Minibinder design against a Mur ligase C-terminal domain

The starting design is a 68-residue minibinder that lays its first strand along a strand of the target, a Mur ligase C-terminal domain-containing protein from a freshwater metagenome. All structures and changes in binding here come from computation, not from experiment.

Target sequence: MTLTAAKRYAGDGRVLVIFQPHRYSRTKAFMSEFAKSLGVADEVVLLEIYAASETPIPGITSESIVEEMTNGHFIPNFLEASEWIIAQAKPGDVILTLGAGDVNSLAPIISDGLARRFS

Starting binder sequence: MKEILEMMEKLGMPSTIYFIPKKGKIYKVEAKNLEEAKKELEKLKDKDIVAIQKKDGKFIIYFVDKNN

Here is the predicted structure of the unmutated complex.
């Protein structure tokens, strides 16, 4: 799995990602694949892992994933992550939200924030 | 843009992609699967796409009419 299509679409623009991993067990199983796949993006913000009632696994955190990345940032709160991403955005950029929970709903904070900056 | 729909299908998780918005009233269309989403996207070639959401096998395409 790769984000190459988003990079091609953006052209000279960037791909900015907010990602919330789902469950500690799944995150453990796919940790390296996530880091590699997301490395195609220009900036990636990881939120706190969505536990989905699982007990935390030692060493399995969003911070651990970020440590394997050159383009990763840990910002656990979605509103803060959204504000950081909106502040970074430039004309031609695309923003992608991925993963568990409500992070993938259409986020008025992102759409309204972009409109205020660029309309 | 059809490549973006294919990418979102292959991600295997819910996602939303946002483009820098254009001025205007935002409309949306739903598509029940990837093939229907491609057909809807073709109908929208003269519109500005502002976001695409994928969840539960369905796509929602948000757009602004360039001529309004």
């Amino acid at each position: 799995m790769t984000l190459t299509a988003a990079k091609r679409y953006a052209g000279d623009g960037r791909v900015l990602v907010i990602f919330q991993p789902h469950r500690y067990s799944r995150t453990k199983a796919f940790m390296s694949e996530f880091a590699k796949s997301l490395g195609v993006a220009d900036e990636v913000v990881l939120l706190e892992i969505y536990a989905a009632s699982e007990t935390p696994i030692p060493g399995i955190t969003s911070e651990s994933i970020v440590e394997e990345m050159t383009n990763g940032h840990f910002i656990p709160n979605f509103l803060e992550a959204s504000e950081w991403i909106i502040a970074q955005a430039k004309p031609g950029d695309v923003i992608l939200t991925l993963g568990a929970g409500d992070v993938n709903s259409l986020a008025p904070i992102i759409s309204d924030g972009l409109a205020r900056r660029f309309s | 843009m059809k490549e973006i729909l294919e990418m979102m299908e292959k991600l295997g998780m819910p996602s939303t992609i946002y483009f820098i918005p254009k001025k205007g009233k935002i409309y949306k269309v739903e598509a029940k699967n990837l093939e229907e989403a491609k057909k809807e996207l073709e109908k929208l070639k003269d519109k500005d796409i502002v976001a695409i959401q994928k969840k539960d096998g369905k796509f929602i395409i948000y757009f602004v009419d360039k001529n309004n």

Binder Pro14, Thr16 and Tyr18 form backbone hydrogen bonds with target Gly99, Thr97 and Ile95, respectively. On one side of this pairing, the binder's first helix rests against the target's N-terminal residues, from Met1 to Tyr9. On the other, binder Tyr18, Ile20 and Pro21 meet the target's C-terminal helix. Each trial mutates the template, meaning the best design so far, and is compared with it.

Trial 1. Met7Tyr, Pro14Gln and Ser15Phe together are predicted to impair binding. In the binder's first helix, Tyr7 hydrogen-bonds to the backbone of target Thr2 but gives up methionine's contact with target Ala6. Binder Gln14 keeps the backbone bond to target Gly99 and adds a hydrogen bond to target Asn104, while binder Phe15 reaches target Leu98. Meanwhile, binder Ile4 loses target Tyr9 and binder Ile17 loses target Val94. The larger side chains may disturb the existing fit, though none can be singled out.

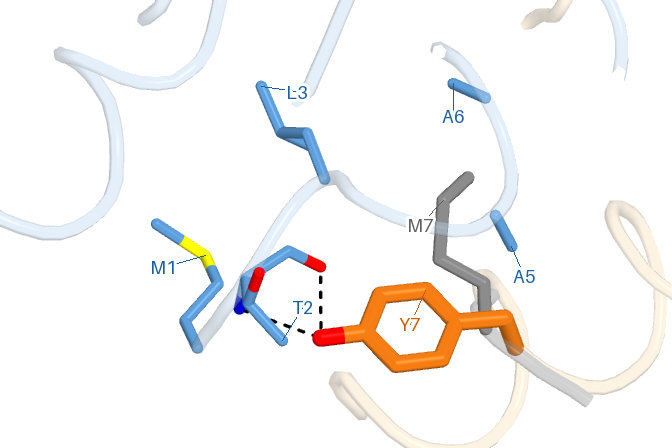
Met7Tyr beside target Thr2, Leu3, Ala5 and Ala6, with the old side chain gray, the new one orange and target residues blue. Throughout, dashed lines are the polar contacts of just the one model drawn; the discussion ignores those that don't recur across predictions.

Trial 2. With Met7Phe, Met13Glu and Gln53Ser, predicted affinity decreases sharply. Binder Phe7 trades target Leu3 for Thr2. In the loop before the first strand, binder Glu13 abandons methionine's packing against target Leu98, and neighboring Pro14 loses its backbone bond to target Gly99. Binder Ser53, like the glutamine, only grazes target Asn104. Loosening of the loop is a plausible cause, but the mutations are not separated here.

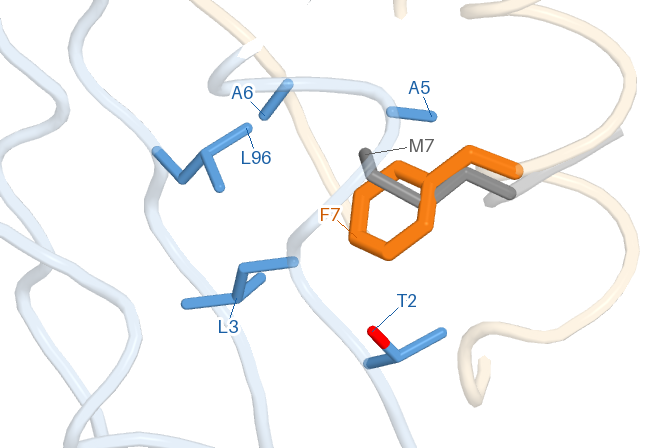
Met7Phe with target Thr2, Leu3, Ala5, Ala6 and Leu96.

Trial 3. Ser15Lys is predicted to impair binding severely. The serine begins the binder's first strand, in light contact with target Leu96, Thr97, Leu98 and Asn104. With lysine, the binder has no reliable modelled placement, so there are no new contacts to interpret. A long, charged side chain probably cannot be accommodated so close to the paired backbones and the leucines.

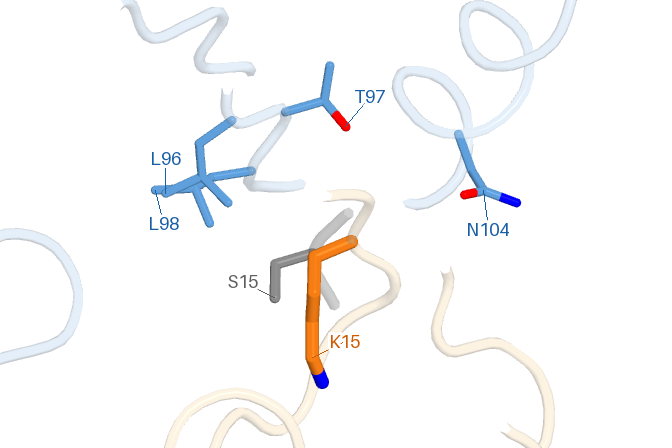
Ser15Lys with target Leu96, Thr97, Leu98 and Asn104.

Trial 4. Combining Ile4Trp, Pro21Val and Ala51Ser brings a large decrease in predicted affinity. The binder adopts a different pose. Its Val21, in place of a proline resting on target Leu114 and Ala115, bonds to the backbone of target Gly92 and Asp93 and packs among target Ile95, Leu114 and Phe118. Binder Trp4 still meets target Tyr9, and position 51 stays off the interface. Extensive contacts at one residue evidently need not make a better complex overall.

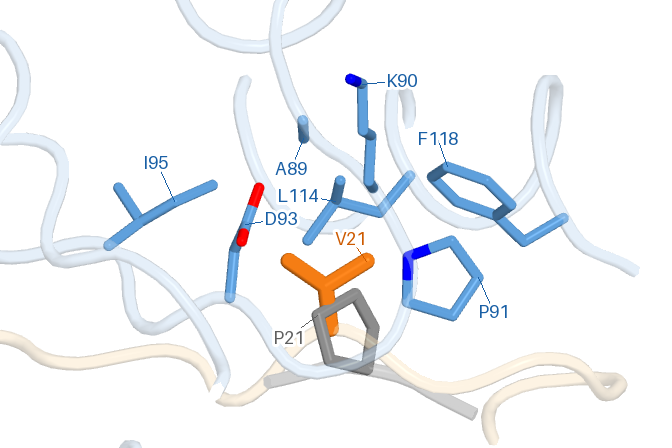
Pro21Val with target Pro91, Asp93, Ile95, Leu114 and Phe118, the old binder overlaid on the new pose.

Trial 5. Met1Trp, Ile4Val and Leu11Ile, all in or just before the binder's first helix, are predicted to impair binding greatly. Binder Trp1 and Val4 both keep contact with target Tyr9, while binder Ile11 shifts from target Met1 to Leu98. These small differences do not explain so large a loss. Valine and isoleucine branch close to the backbone and suit helices less well than leucine, which may contribute.

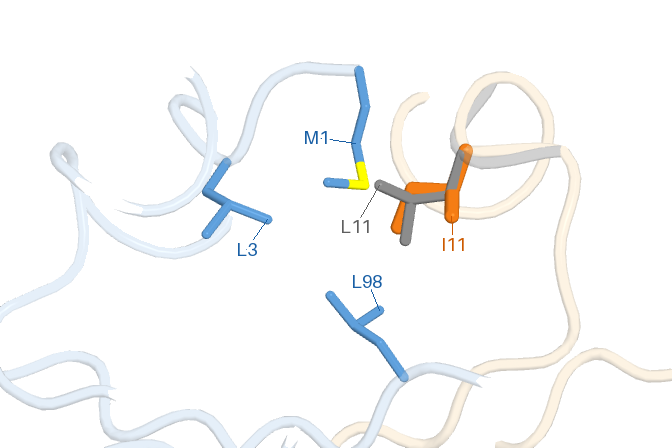
Leu11Ile with target Met1, Leu3 and Leu98.

Trial 6. Predicted affinity decreases with Met13Glu alone. The glutamate forms a salt bridge with target Arg26, and binder Thr16 gains a backbone hydrogen bond to target Asn104, but the methionine's packing on target Leu98 is gone. The nonpolar contact appears to be worth more than the ion pair, perhaps because a carboxylate is costly to remove from water. This mutation could account for part of the loss in trial 2.

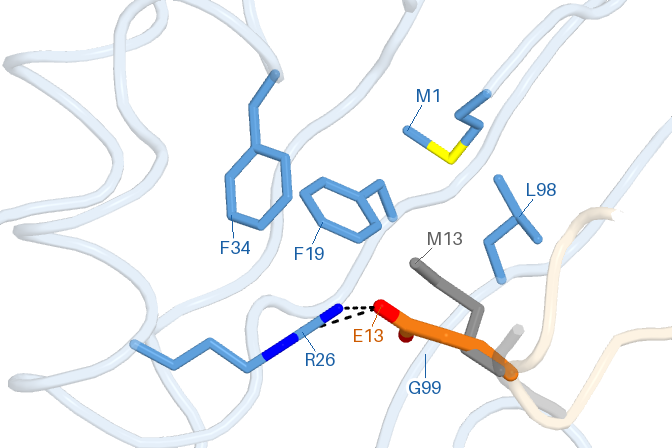
Met13Glu with target Phe19, Arg26, Leu98 and Gly99.

Trial 7. Pro14Arg, Phe19Met and Pro21Ile are jointly predicted to impair binding. Binder Arg14 retains the backbone bond to target Gly99 and leans against target Asn104. Further along, binder Met19 touches target Tyr9 but no longer Val94, which the phenyl ring also covered, and binder Ile21 finds no lasting contact. Thinner packing at this end of the strand is a likely cause, although the loss of either proline could also matter.

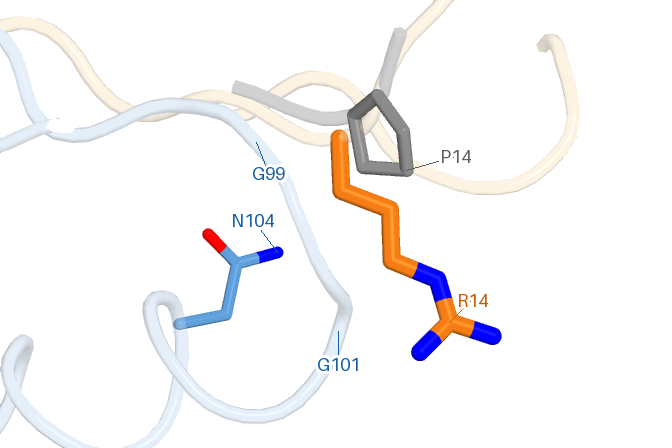
Pro14Arg with target Gly99, Gly101 and Asn104.

Trial 8. Pro21Gly is predicted to improve binding. The proline's packing on target Leu114 and Ala115 disappears, and glycine only brushes target Pro91. The gain shows up next door, where binder Ile20 now packs against target Asp93 and forms backbone hydrogen bonds with target Gly92 and Asp93. Glycine allows backbone angles that proline, valine and isoleucine resist, which probably lets the strand pairing extend. This design becomes the template.

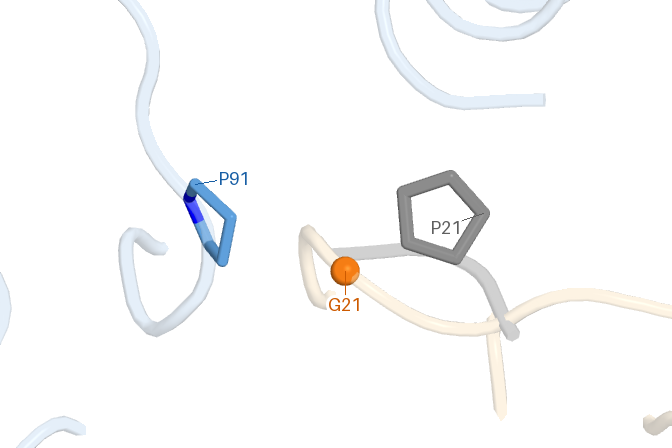
Pro21Gly near target Pro91, the old binder overlaid on the new pose.

Trial 9. Predicted affinity increases with Tyr18Trp. In the binder's first strand, the tryptophan keeps tyrosine's backbone bond to target Ile95 and its packing on target Ile95, Ala107 and Ile110. It also reaches target Thr97 and Leu114 and hydrogen-bonds to target Ser111. The larger ring seems to fill the space between the target's strand and helix more fully, while offering its NH to a polar neighbor. Trp18 joins Gly21 in the template.

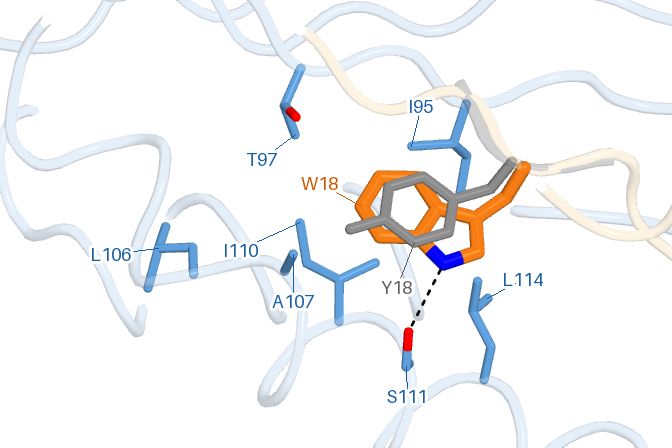
Tyr18Trp with target Ile95, Thr97, Ala107, Ile110, Ser111 and Leu114.

Trial 10. Glu3Arg leaves predicted affinity essentially unchanged. In the binder's first helix, a salt bridge with target Arg8 gives way to a positive charge close to that same arginine. The pair is probably exposed enough for water to screen both attraction and repulsion. The template keeps Glu3.

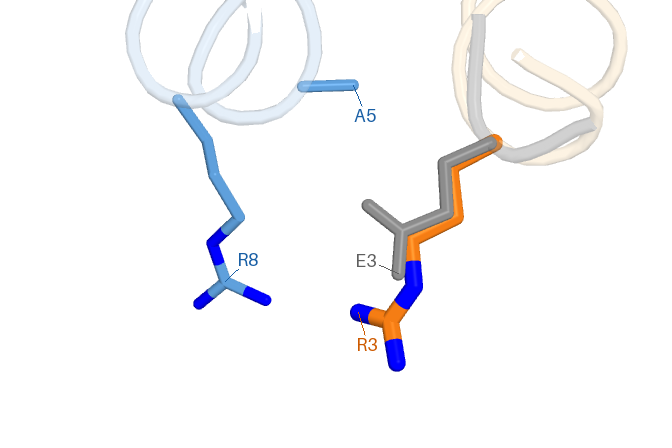
Glu3Arg with target Ala5 and Arg8.

Trial 11. Lys55Glu makes no appreciable difference to predicted binding. The lysine, on the binder's third strand, has no lasting target contact, and the glutamate only skims target Asn104. So light a touch apparently adds little, and the mutation is not kept.

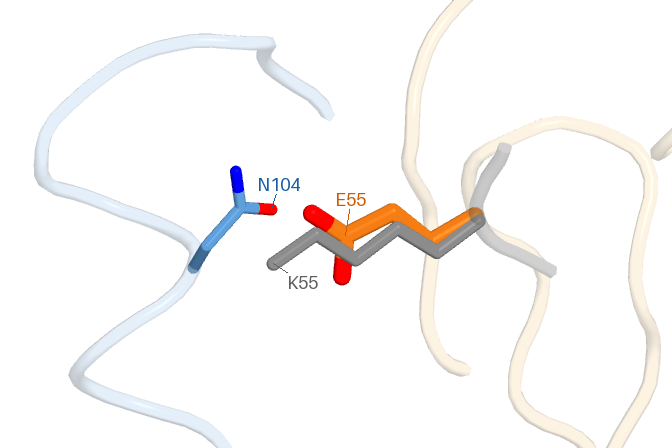
Lys55Glu near target Asn104.

Trial 12. Lys10Asp, Lys54Phe and Lys55Glu together are predicted to improve binding. Target Asn104 now hydrogen-bonds with binder Glu55, binder Thr16 and the backbone of binder Phe54. Thr16 also packs on target Ala107, and binder Leu11 gains target Leu3. Neither binder Asp10 nor the Phe54 ring makes a steady target contact, so any effect of those side chains is probably indirect. Since Lys55Glu alone was neutral, at least one of the other mutations seems necessary. All three enter the template.

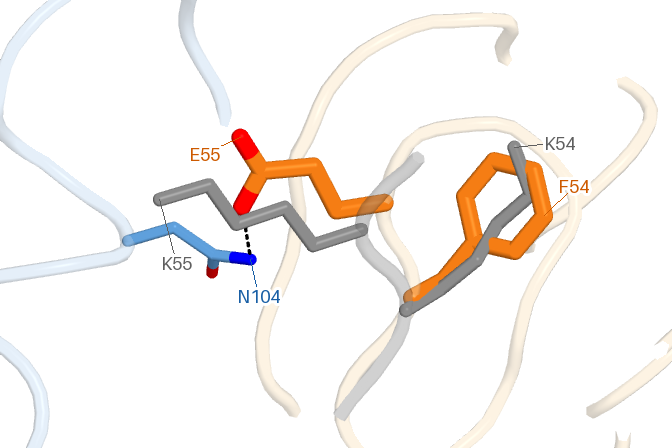
Lys55Glu and Lys54Phe near target Asn104.

Trial 13. Pro14Met, Trp18Glu and Phe19His cause a steep decrease in predicted affinity. No dependable pose emerges. In the template, binder Pro14 sits against target Gly99, Ala100 and Asn104, Trp18 lies between the target's strand and helix, and Phe19 covers target Tyr9 and Val94. Putting charged and polar groups into those last two, largely nonpolar sites is the likeliest explanation, but no individual mutation is isolated.

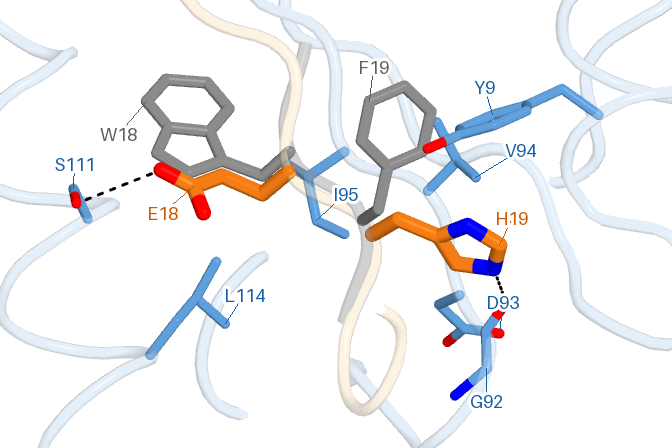
Trp18Glu and Phe19His with target Tyr9, Val94, Ile95, Ser111 and Leu114.

Trial 14. Thr16Ala is predicted to impair binding. Alanine preserves the strand's backbone bonding to target Thr97 but loses the hydrogen bonds to target Asn104 and the packing on target Ala107. Binder Gln53 also loses its packing on Asn104, and binder Phe54 its backbone bond to it. Threonine, with both a hydroxyl and a methyl group, appears to help hold this polar cluster together.

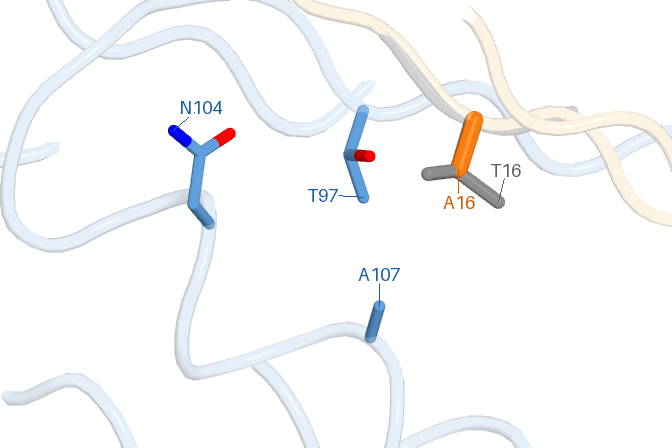
Thr16Ala with target Thr97, Asn104 and Ala107.

Trial 15. With Leu11Gln, predicted affinity decreases. In the binder's first helix, the leucine packs among target Met1, Leu3 and Leu98, whereas glutamine instead hydrogen-bonds to the backbone of target Thr2. Contacts from binder Thr16, Gln53 and Phe54 to target Asn104 are lost too. An amide seems a poor substitute in this nonpolar patch, and the disturbance may spread across the interface.

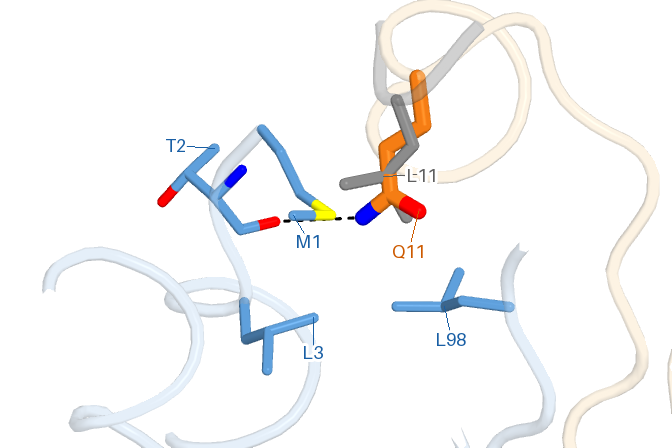
Leu11Gln with target Met1, Thr2, Leu3 and Leu98.

Trial 16. Glu55Gln has little effect on predicted affinity. Glutamine keeps the third strand's hydrogen bond to target Asn104, suggesting that this contact does not require a charge. Binder Pro14 loses its packing on target Ala100 and Asn104, while binder Met13 gains target Gly99. The template retains Glu55.

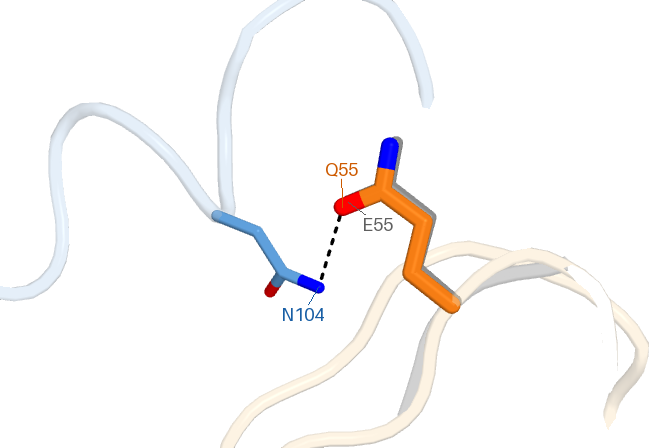
Glu55Gln near target Asn104.

The best design is the template from trial 12, carrying Lys10Asp, Tyr18Trp, Pro21Gly, Lys54Phe and Lys55Glu. Its predicted affinity is far higher than that of the starting design, and its interface is modelled with confidence.

Final binder sequence: MKEILEMMEDLGMPSTIWFIGKKGKIYKVEAKNLEEAKKELEKLKDKDIVAIQFEDGKFIIYFVDKNN

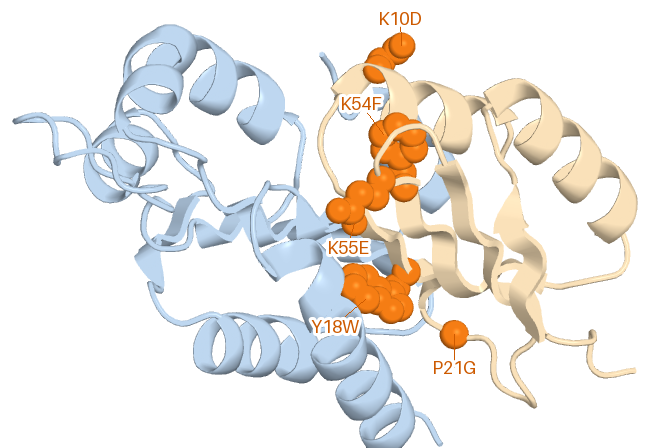
The final complex, with the target pale blue, the binder pale orange and side chains that differ from the start as orange spheres.

The predictions favor a binder that pairs its backbone with the target's edge from Gly92 to Gly99, using binder positions 14, 16, 18 and 20, with a flexible glycine at 21. On one face of that strand, they favor tryptophan at 18, reaching target Ile110, Ser111 and Leu114, with Ile20 beside it against target Phe118. Threonine at 16 and hydrogen-bonding partners on the third strand engage target Asn104, and either glutamate or glutamine serves at 55.

On the other face, the predictions favor nonpolar packing, with binder Leu11 and Met13 against target Leu98. Binder Met7, Ile17 and Phe19 complete this surface over target Leu3, Ala5, Ala6, Tyr9, Val94 and Leu96, although none was tested alone. They disfavor lysine in place of the small serine at 15, trimming Thr16 to alanine, and exchanging the packing at 11 or 13 for a polar contact, even a salt bridge. The charge at binder position 3, facing target Arg8, appears to matter little.